User: The target is an N-acetylmuramoyl-L-alanine amidase family protein from Clostridium, possibly just one domain of it, and the starting design is a 65-residue minibinder.

Target: MKIGIDINDSVISNQIKEKLKDYEYQVVDICLKNIRSIGEEVFRKAILVNASRLDFFLSIKILEKENSIKIYYEENGLSKKISYEILKKLKELQLKDISLENGEDFYLIKNTDVPTILIKINLKALNINKEILGQKIIECIKCIDNIS

Starting design: SEDEEEDKIAKLLRKESGKLTRKARKVMEEYSSGKIDIETLIRKLKKLEEEFYILSKKLERRVRA

Backbone model:
Amino acid sequence: MKIGIDINDSVISNQIKEKLKDYEYQVVDICLKNIRSIGEEVFRKAILVNASRLDFFLSIKILEKENSIKIYYEENGLSKKISYEILKKLKELQLKDISLENGEDFYLIKNTDVPTILIKINLKALNINKEILGQKIIECIKCIDNIS
Amino acid sequence: SEDEEEDKIAKLLRKESGKLTRKARKVMEEYSSGKIDIETLIRKLKKLEEEFYILSKKLERRVRA
């Protein structure tokens, strides 16, 4: 399975990439450096995703101001099924205020050619252990691989 | 909040970038079919990227106003 990863936290991103390679997954890091605007960001990411021949694309933005988790999916196809598996794994952390939302209004969901999921994790006061979160994401990816 | 602004901008980009997006897909298809070389691909994508940057800055000002 070939997976595109875009995670704005280096600890979590490196953990996931290293472990998935140990499990012999192909991992493409879509996270970009030196981005001047959101428009430049979504354009370059969509081009890179669509050129990388991925089985799916996972984008996670970890924020520190509000305590909420939003999972954005594309209503049609595999994206919705993947989002349910992620929700299930995140609930094992006893996290509150997790929502699944249709993400069709987002550029990266509408303009990527593979199943795409965007996750916004708002962590007030950083009270979630990043290594545990990373491990849950890895577990979810392994589950998705087993059902495909 | 800053996160809500980014979401608004990303959604507006989706609504207002259709022509630019079609141009980008055409350029990528031209490259994959052998009609243009890698140097031409890079040049055209950099031009489109700049157009996305300009659009994004315009939308940022609208959202912040």
């Amino acid at each position: 399975m070939k997976i595109g990863i875009d995670i704005n936290d280096s600890v979590i991103s490196n953990q996931i990439k290293e472990k998935l390679k140990d499990y012999e997954y192909q991992v493409v890091d879509i996270c970009l450096k030196n981005i001047r605007s959101i428009g430049e960001e979504v354009f370059r990411k969509a081009i890179l995703v669509n050129a990388s021949r991925l089985d799916f694309f996972l984008s996670i933005k970890i924020l520190e101001k509000e305590n909420s988790i939003k999972i954005y999916y594309e209503e049609n196809g595999l994206s919705k099924k993947i989002s349910y598996e992620i929700l299930k794994k995140l609930k094992e952390l006893q996290l509150k205020d997790i929502s699944l939302e249709n993400g069709e209004d987002f550029y990266l969901i509408k303009n990527t050619d593979v199943p795409t999921i965007l996750i916004k994790i708002n962590l007030k006061a950083l009270n979630i252990n990043k290594e545990i979160l990373g491990q849950k994401i890895i577990e979810c990816i392994k589950c998705i691989d087993n059902i495909s | 909040s800053e996160d809500e602004e980014e979401d608004k901008i990303a959604k507006l980009l989706r609504k207002e970038s259709g022509k630019l997006t079609r141009k980008a897909r055409k350029v990528m298809e031209e490259y994959s079919s052998g009609k243009i070389d890698i140097e031409t691909l890079i040049r055209k994508l950099k031009k489109l990227e700049e157009e996305f940057y300009i659009l994004s800055k315009k939308l940022e000002r609208r959202v912040r106003a």

How does the binder sit?

Expert: Every structure and every effect on binding here is computed, not measured. Two binder helices lie across the target. The first runs from the target's Lys61 and Lys120, past Ile38, Phe106 and Tyr107, to Asp113 and Ile47. The second covers the target's Arg36, Gly39, Phe43 and Arg44. The starting design is our working design until one outperforms it.

User: Consider Asp3 to Met. Is it predicted to raise, lower or preserve binding?

Expert: Preserve it. Early in the first helix, Asp3 rests against the target's Leu63. Methionine keeps that contact and also reaches the target's Lys120, with no evident benefit, so Asp3 stays.

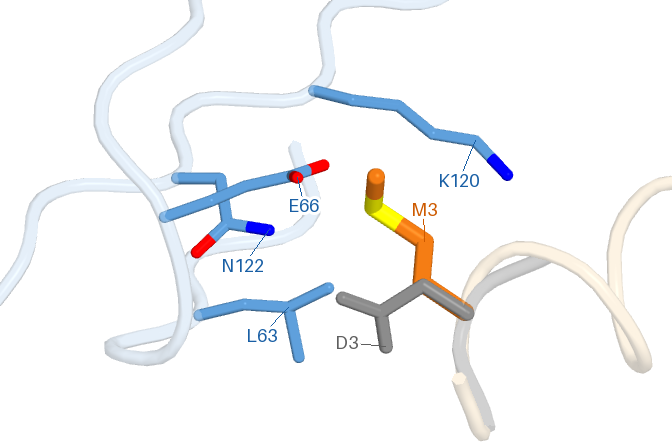
Asp3 to Met near the target's Leu63 and Lys120, with the old side chain gray, the new one orange and target residues blue. Throughout, dashed lines are the polar contacts of just the one model drawn; some don't hold up in repeat predictions, and the text doesn't count them.

User: Is predicted binding better after Leu48 to Asn, or not?

Expert: Not. It's worse. Both side chains meet the target's Phe43 from the second helix, but a polar amide probably suits that aromatic ring less well than leucine. The binder's Arg14 also loses its hydrogen bond to the backbone of target Glu104.

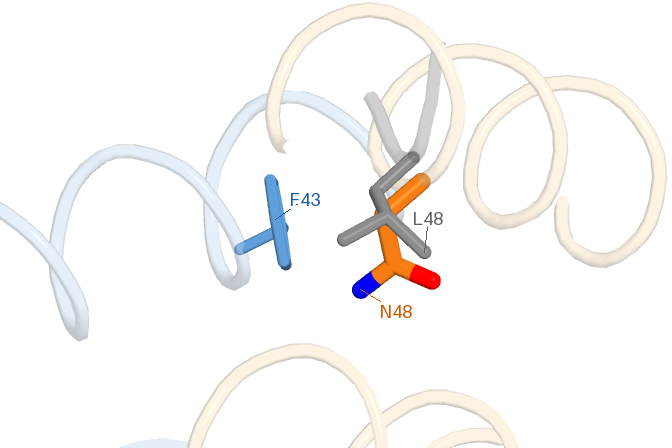
Leu48 to Asn beside the target's Phe43.

User: What consequence do Asp7 to Glu and Lys11 to Glu have together?

Expert: Predicted binding becomes much weaker. In the first helix, Glu7 keeps the salt bridge to the target's Lys120 and adds a hydrogen bond to its Tyr72, but both positions lose contact with its Phe106. Glu11 also puts negative charge beside the target's Asp105. Either replacement could be responsible.

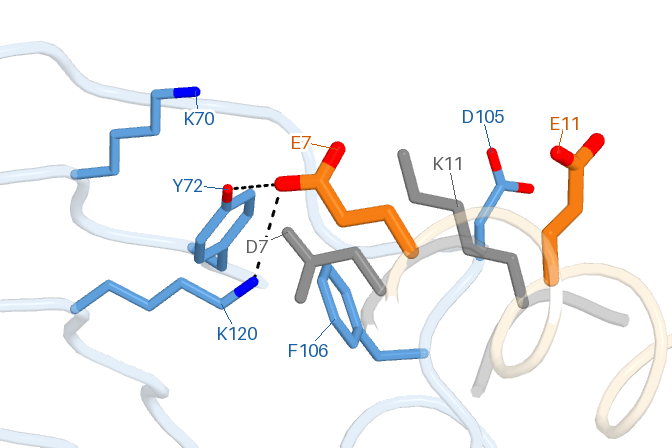
Asp7 to Glu and Lys11 to Glu near the target's Tyr72, Asp105, Phe106 and Lys120.

User: True or false: with Tyr53 to Pro, the binder is predicted to bind less well than the working design.

Expert: True, far less well. Tyr53 lies against the target's Arg36 and Ser37. Proline makes no lasting contact, and the binder sits differently. Lacking a backbone amide hydrogen, proline may distort the second helix.

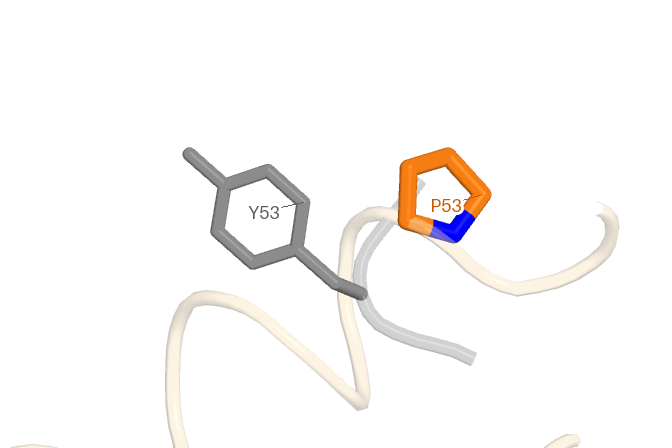
Tyr53 to Pro, with the old binder laid onto the new pose.

User: Consider Ser17 to Lys with Glu60 to Gln. Do they raise, lower or preserve predicted binding?

Expert: They lower it sharply. Ser17, in the first helix, only grazes the target's Tyr107, and Glu60, in the second, brushes its Ser37 and Ile38. The new design cannot be placed reliably on the target. Lysine might crowd the interface, but these faint contacts don't establish a cause.

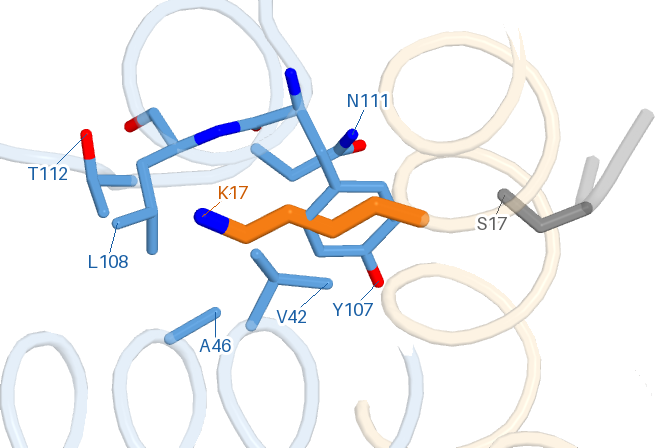
Ser17 to Lys near the target's Val42 and Tyr107, with the variant laid onto the earlier pose.

User: Is predicted binding better after Arg14 to Leu?

Expert: Not better; about the same, so Arg14 stays. From the first helix, both side chains touch the target's Asp105, Phe106, Tyr107 and Lys110. Leucine gives up the hydrogen bond to the backbone of target Glu104 but removes a positive charge near Lys110. Those effects may cancel.

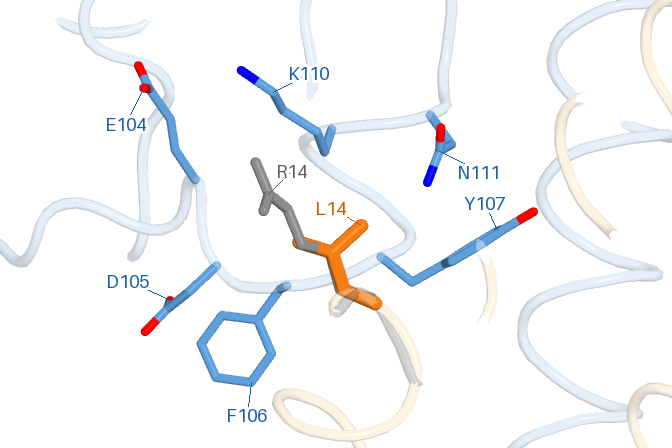
Arg14 to Leu beside the target's Glu104 to Tyr107 and Lys110.

User: What consequence does Ser17 to Asn with Glu49 to Ala have?

Expert: Predicted binding becomes much weaker, and no dependable placement emerges. Glu49, in the second helix, lies against the target's Glu40 and Phe43 and forms a salt bridge with its Arg44, which alanine cannot make. Yet Ser17 has also changed again, so the cause remains open.

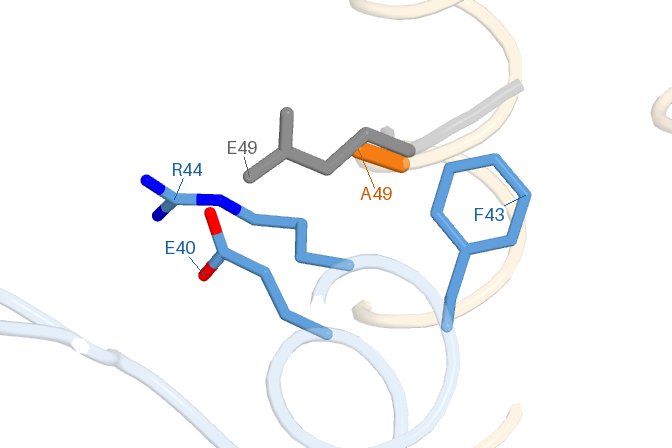
Glu49 to Ala near the target's Glu40, Phe43 and Arg44.

User: True or false: with Met28 to Trp, predicted binding falls below the working design's.

Expert: True, it falls. Late in the first helix, Met28 nestles against the target's Ile47, while tryptophan meets its Ala51 instead. The rigid ring probably cannot reproduce the flexible methionine's fit.

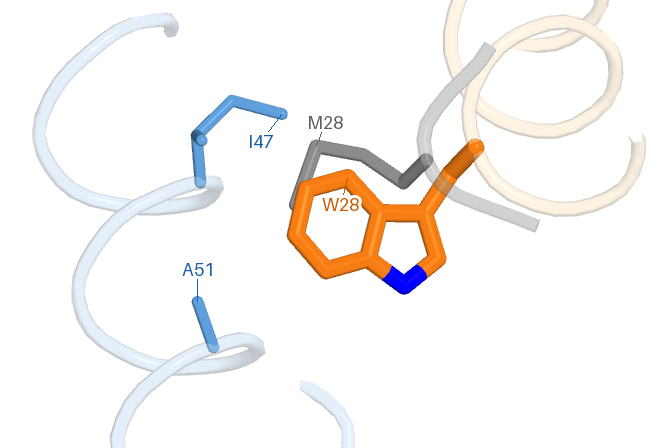
Met28 to Trp near the target's Ile47 and Ala51.

User: Consider Asp7 to Ser with Leu13 to Asn. Does predicted binding rise, fall or hold?

Expert: It falls steeply. Ser7 loses the salt bridge to the target's Lys120 and the contact with its Phe106. Further along the first helix, Leu13 covers the target's Ile38 and Gly39, which polar Asn13 hardly reaches. Either loss could matter.

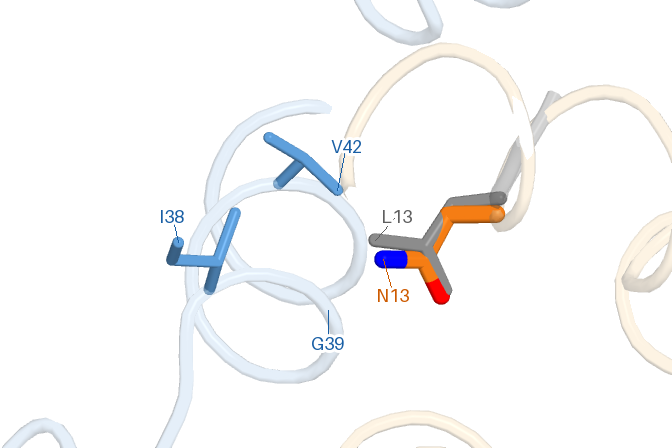
Leu13 to Asn near the target's Ile38, Gly39 and Val42.

User: Is predicted binding better after Ile9 to Tyr with Tyr53 to Glu?

Expert: No, it's far worse. Tyr9, in the first helix, still meets the target's Ile38, but binder Leu13 loses touch with target Gly39. Glu53 forms a salt bridge with the target's Arg36, while binder Glu50 loses its own, and it sits near the target's like-charged Glu40. This design alone cannot separate the replacements.

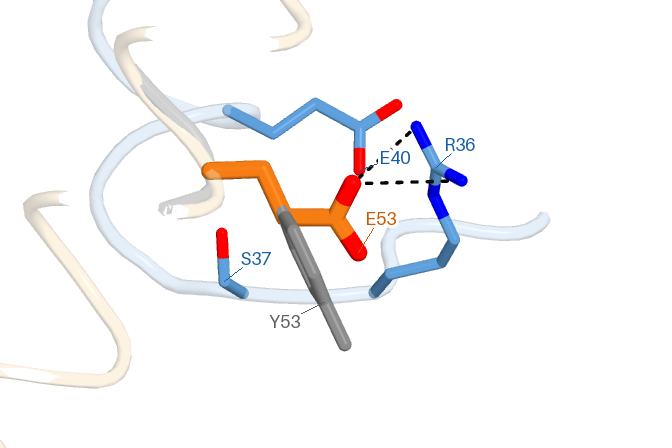
Tyr53 to Glu near the target's Arg36, Ser37 and Glu40.

User: What consequence does Thr21 to Phe have?

Expert: Predicted binding becomes much weaker. Thr21, midway along the first helix, hydrogen bonds to the target's Tyr107. Phenylalanine touches that residue and the target's Asn111 but has no hydroxyl, suggesting that a small polar side chain fits better than a bulky ring.

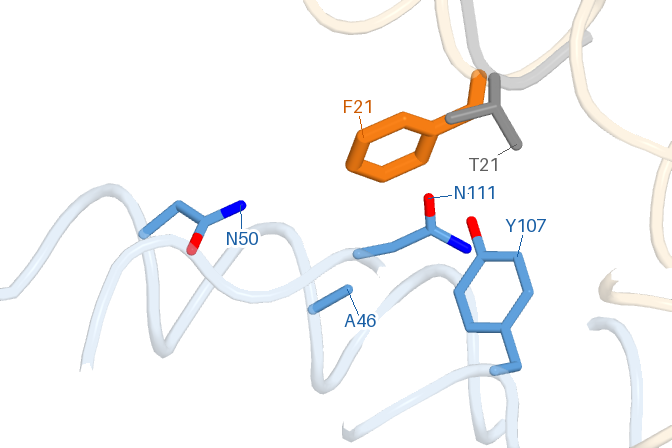
Thr21 to Phe beside the target's Tyr107 and Asn111.

User: True or false: with Arg25 to Leu, the binder is expected to bind less well.

Expert: True, less well. From the first helix, Arg25 hydrogen bonds to the backbone of the target's Asn111 and forms a salt bridge with its Asp113. Leucine makes no stable contact, so arginine's reach and charge both seem useful.

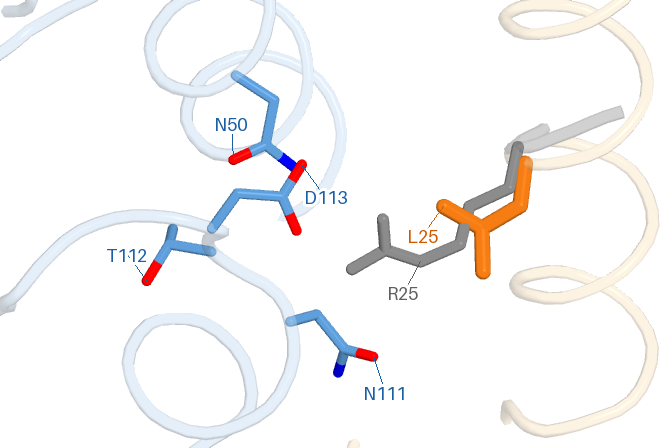
Arg25 to Leu near the target's Asn111 and Asp113.

User: Consider Leu48 to Arg with Glu49 to Arg. Do they raise, lower or preserve predicted binding?

Expert: They lower it. Both arginines still touch the target's Phe43. Arg49 pairs with the target's Glu40 instead of its Arg44, and now faces like charges on its Arg36 and Arg44. That repulsion may hurt, as may a charge in place of the hydrophobic Leu48.

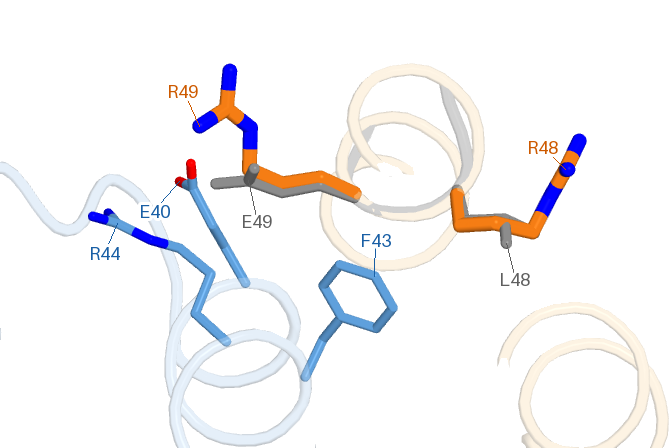
Leu48 to Arg and Glu49 to Arg near the target's Glu40, Phe43 and Arg44.

User: Is predicted binding better after Asp3 to Val with Ala24 to Tyr?

Expert: No, it's worse. Val3 keeps the contact with the target's Leu63. In the first helix, Ala24 touches the target's Phe43; tyrosine also reaches its Ile47 and hydrogen bonds to its Asn50. But binder Met28 loses Ile47, so crowding is plausible, though neither replacement is isolated.

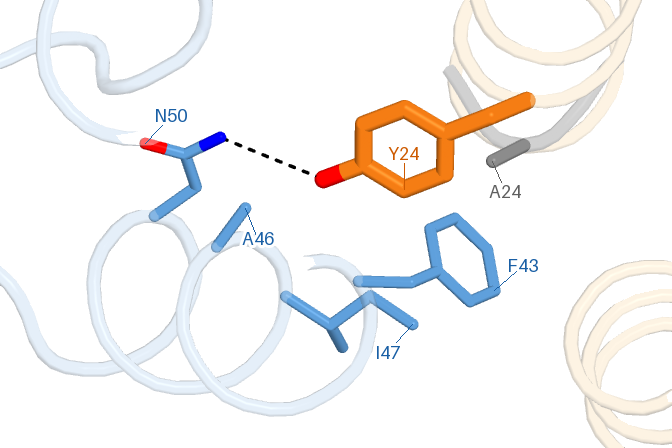
Ala24 to Tyr near the target's Phe43, Ile47 and Asn50.

User: What consequence does Tyr53 to Glu have by itself?

Expert: Essentially none; predicted binding is unchanged, and Tyr53 stays. Glu53 leaves the target's Arg36 and Ser37 and sits near its Glu40. The salt bridges from binder Glu49 and Glu50 disappear too, and the contacts don't explain why this costs so little. It does suggest that Ile9 to Tyr, alone or through the combination, drives that pair's large drop.

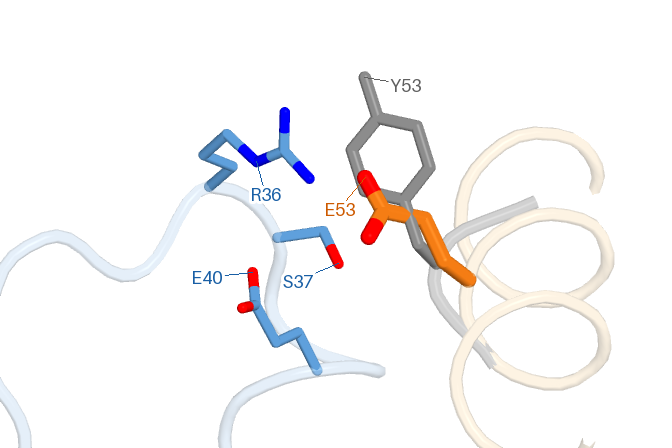
Tyr53 to Glu near the target's Arg36, Ser37 and Glu40.

User: True or false: with Leu13 to Met, predicted binding falls below the working design's.

Expert: False; it's better, and this becomes the working design. Met13 keeps the contact with the target's Gly39 but loses its Ile38, and binder Ala24 slips off target Phe43. Those losses don't explain the gain, though a flexible hydrophobic chain may settle more comfortably here.

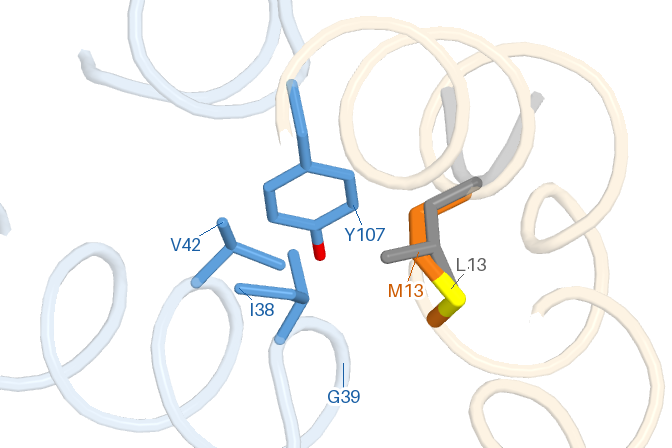
Leu13 to Met near the target's Ile38, Gly39, Val42 and Tyr107.

User: Consider Arg14 to Gly with Glu49 to Asp. Do they raise, lower or preserve predicted binding?

Expert: They raise it, and both join Met13 in the working design. Gly14 only skims the target and removes the positive charge near its Lys110. Binder Ala10 gains a backbone-to-backbone hydrogen bond with target Tyr107, Met13 reaches that tyrosine, and binder Lys15 meets target Asp105. Losing the side chain may let the helix approach more closely. Meanwhile, the shorter Asp49 keeps the salt bridge to the target's Arg44. Neither replacement can take sole credit.

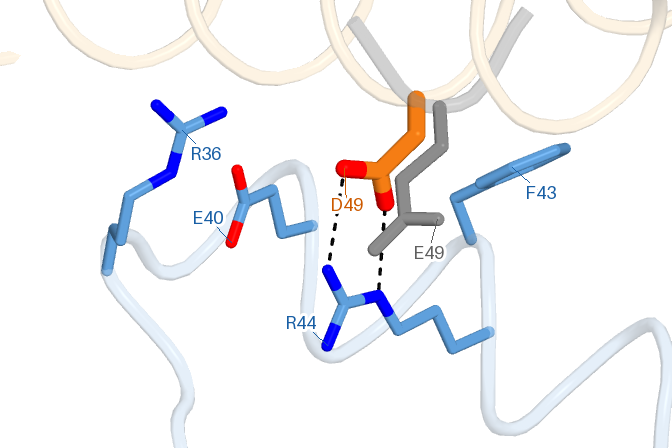
Glu49 to Asp near the target's Arg36, Glu40, Phe43 and Arg44.

User: Is predicted binding better after Glu29 to Ala?

Expert: Not better; about the same, so Glu29 stays. Neither side chain at this first-helix position makes consistent contact with the target, which probably explains the indifference.

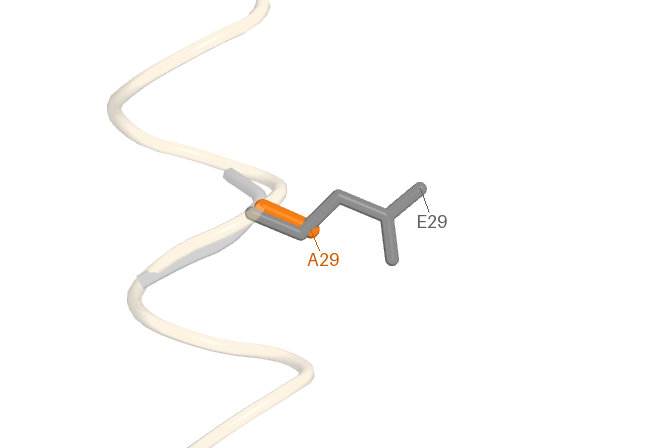
Glu29 to Ala, with no target residue close enough to be drawn.

User: Which design comes out best, and what does this target want?

Expert: The best carries Leu13 to Met, Arg14 to Gly and Glu49 to Asp. It has a confidently modelled interface and is predicted to bind better than the starting design.

Final design: SEDEEEDKIAKLMGKESGKLTRKARKVMEEYSSGKIDIETLIRKLKKLDEEFYILSKKLERRVRA

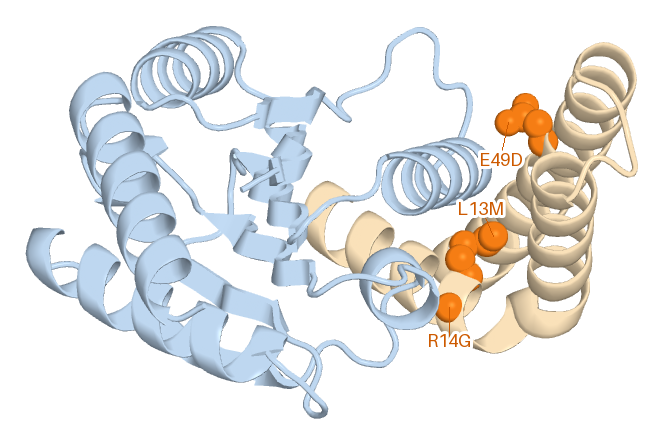
The final complex, with the target pale blue, the binder pale orange and side chains that differ from the start as orange spheres.

The predictions favor hydrophobic side chains of moderate size on the binder: Met13 over the target's Gly39 and Tyr107, Met28 against its Ile47, Leu48 against its Phe43, and probably Ile9 against its Ile38. Binder Phe52 also covers the target's Gly39, Phe43 and Tyr107, though its contribution is untested.

Among the binder's polar residues, they favor Thr21 for the target's Tyr107 and Arg25 for its Asn111 and Asp113. On evidence from paired replacements only, they also favor Asp7 facing the target's Lys120, Lys11 by its Asp105, small residues at 17 and 24, and Gly14 together with Asp49.

Binder positions 3 and 29 tolerate the single replacements tried, and 53 accepts glutamate but not proline. The predictions argue against bulky rings at 21 and 28, and probably 9, and against polar side chains at 48. Reaching more of the target does little when a replacement displaces an existing hydrogen bond or a snug hydrophobic fit.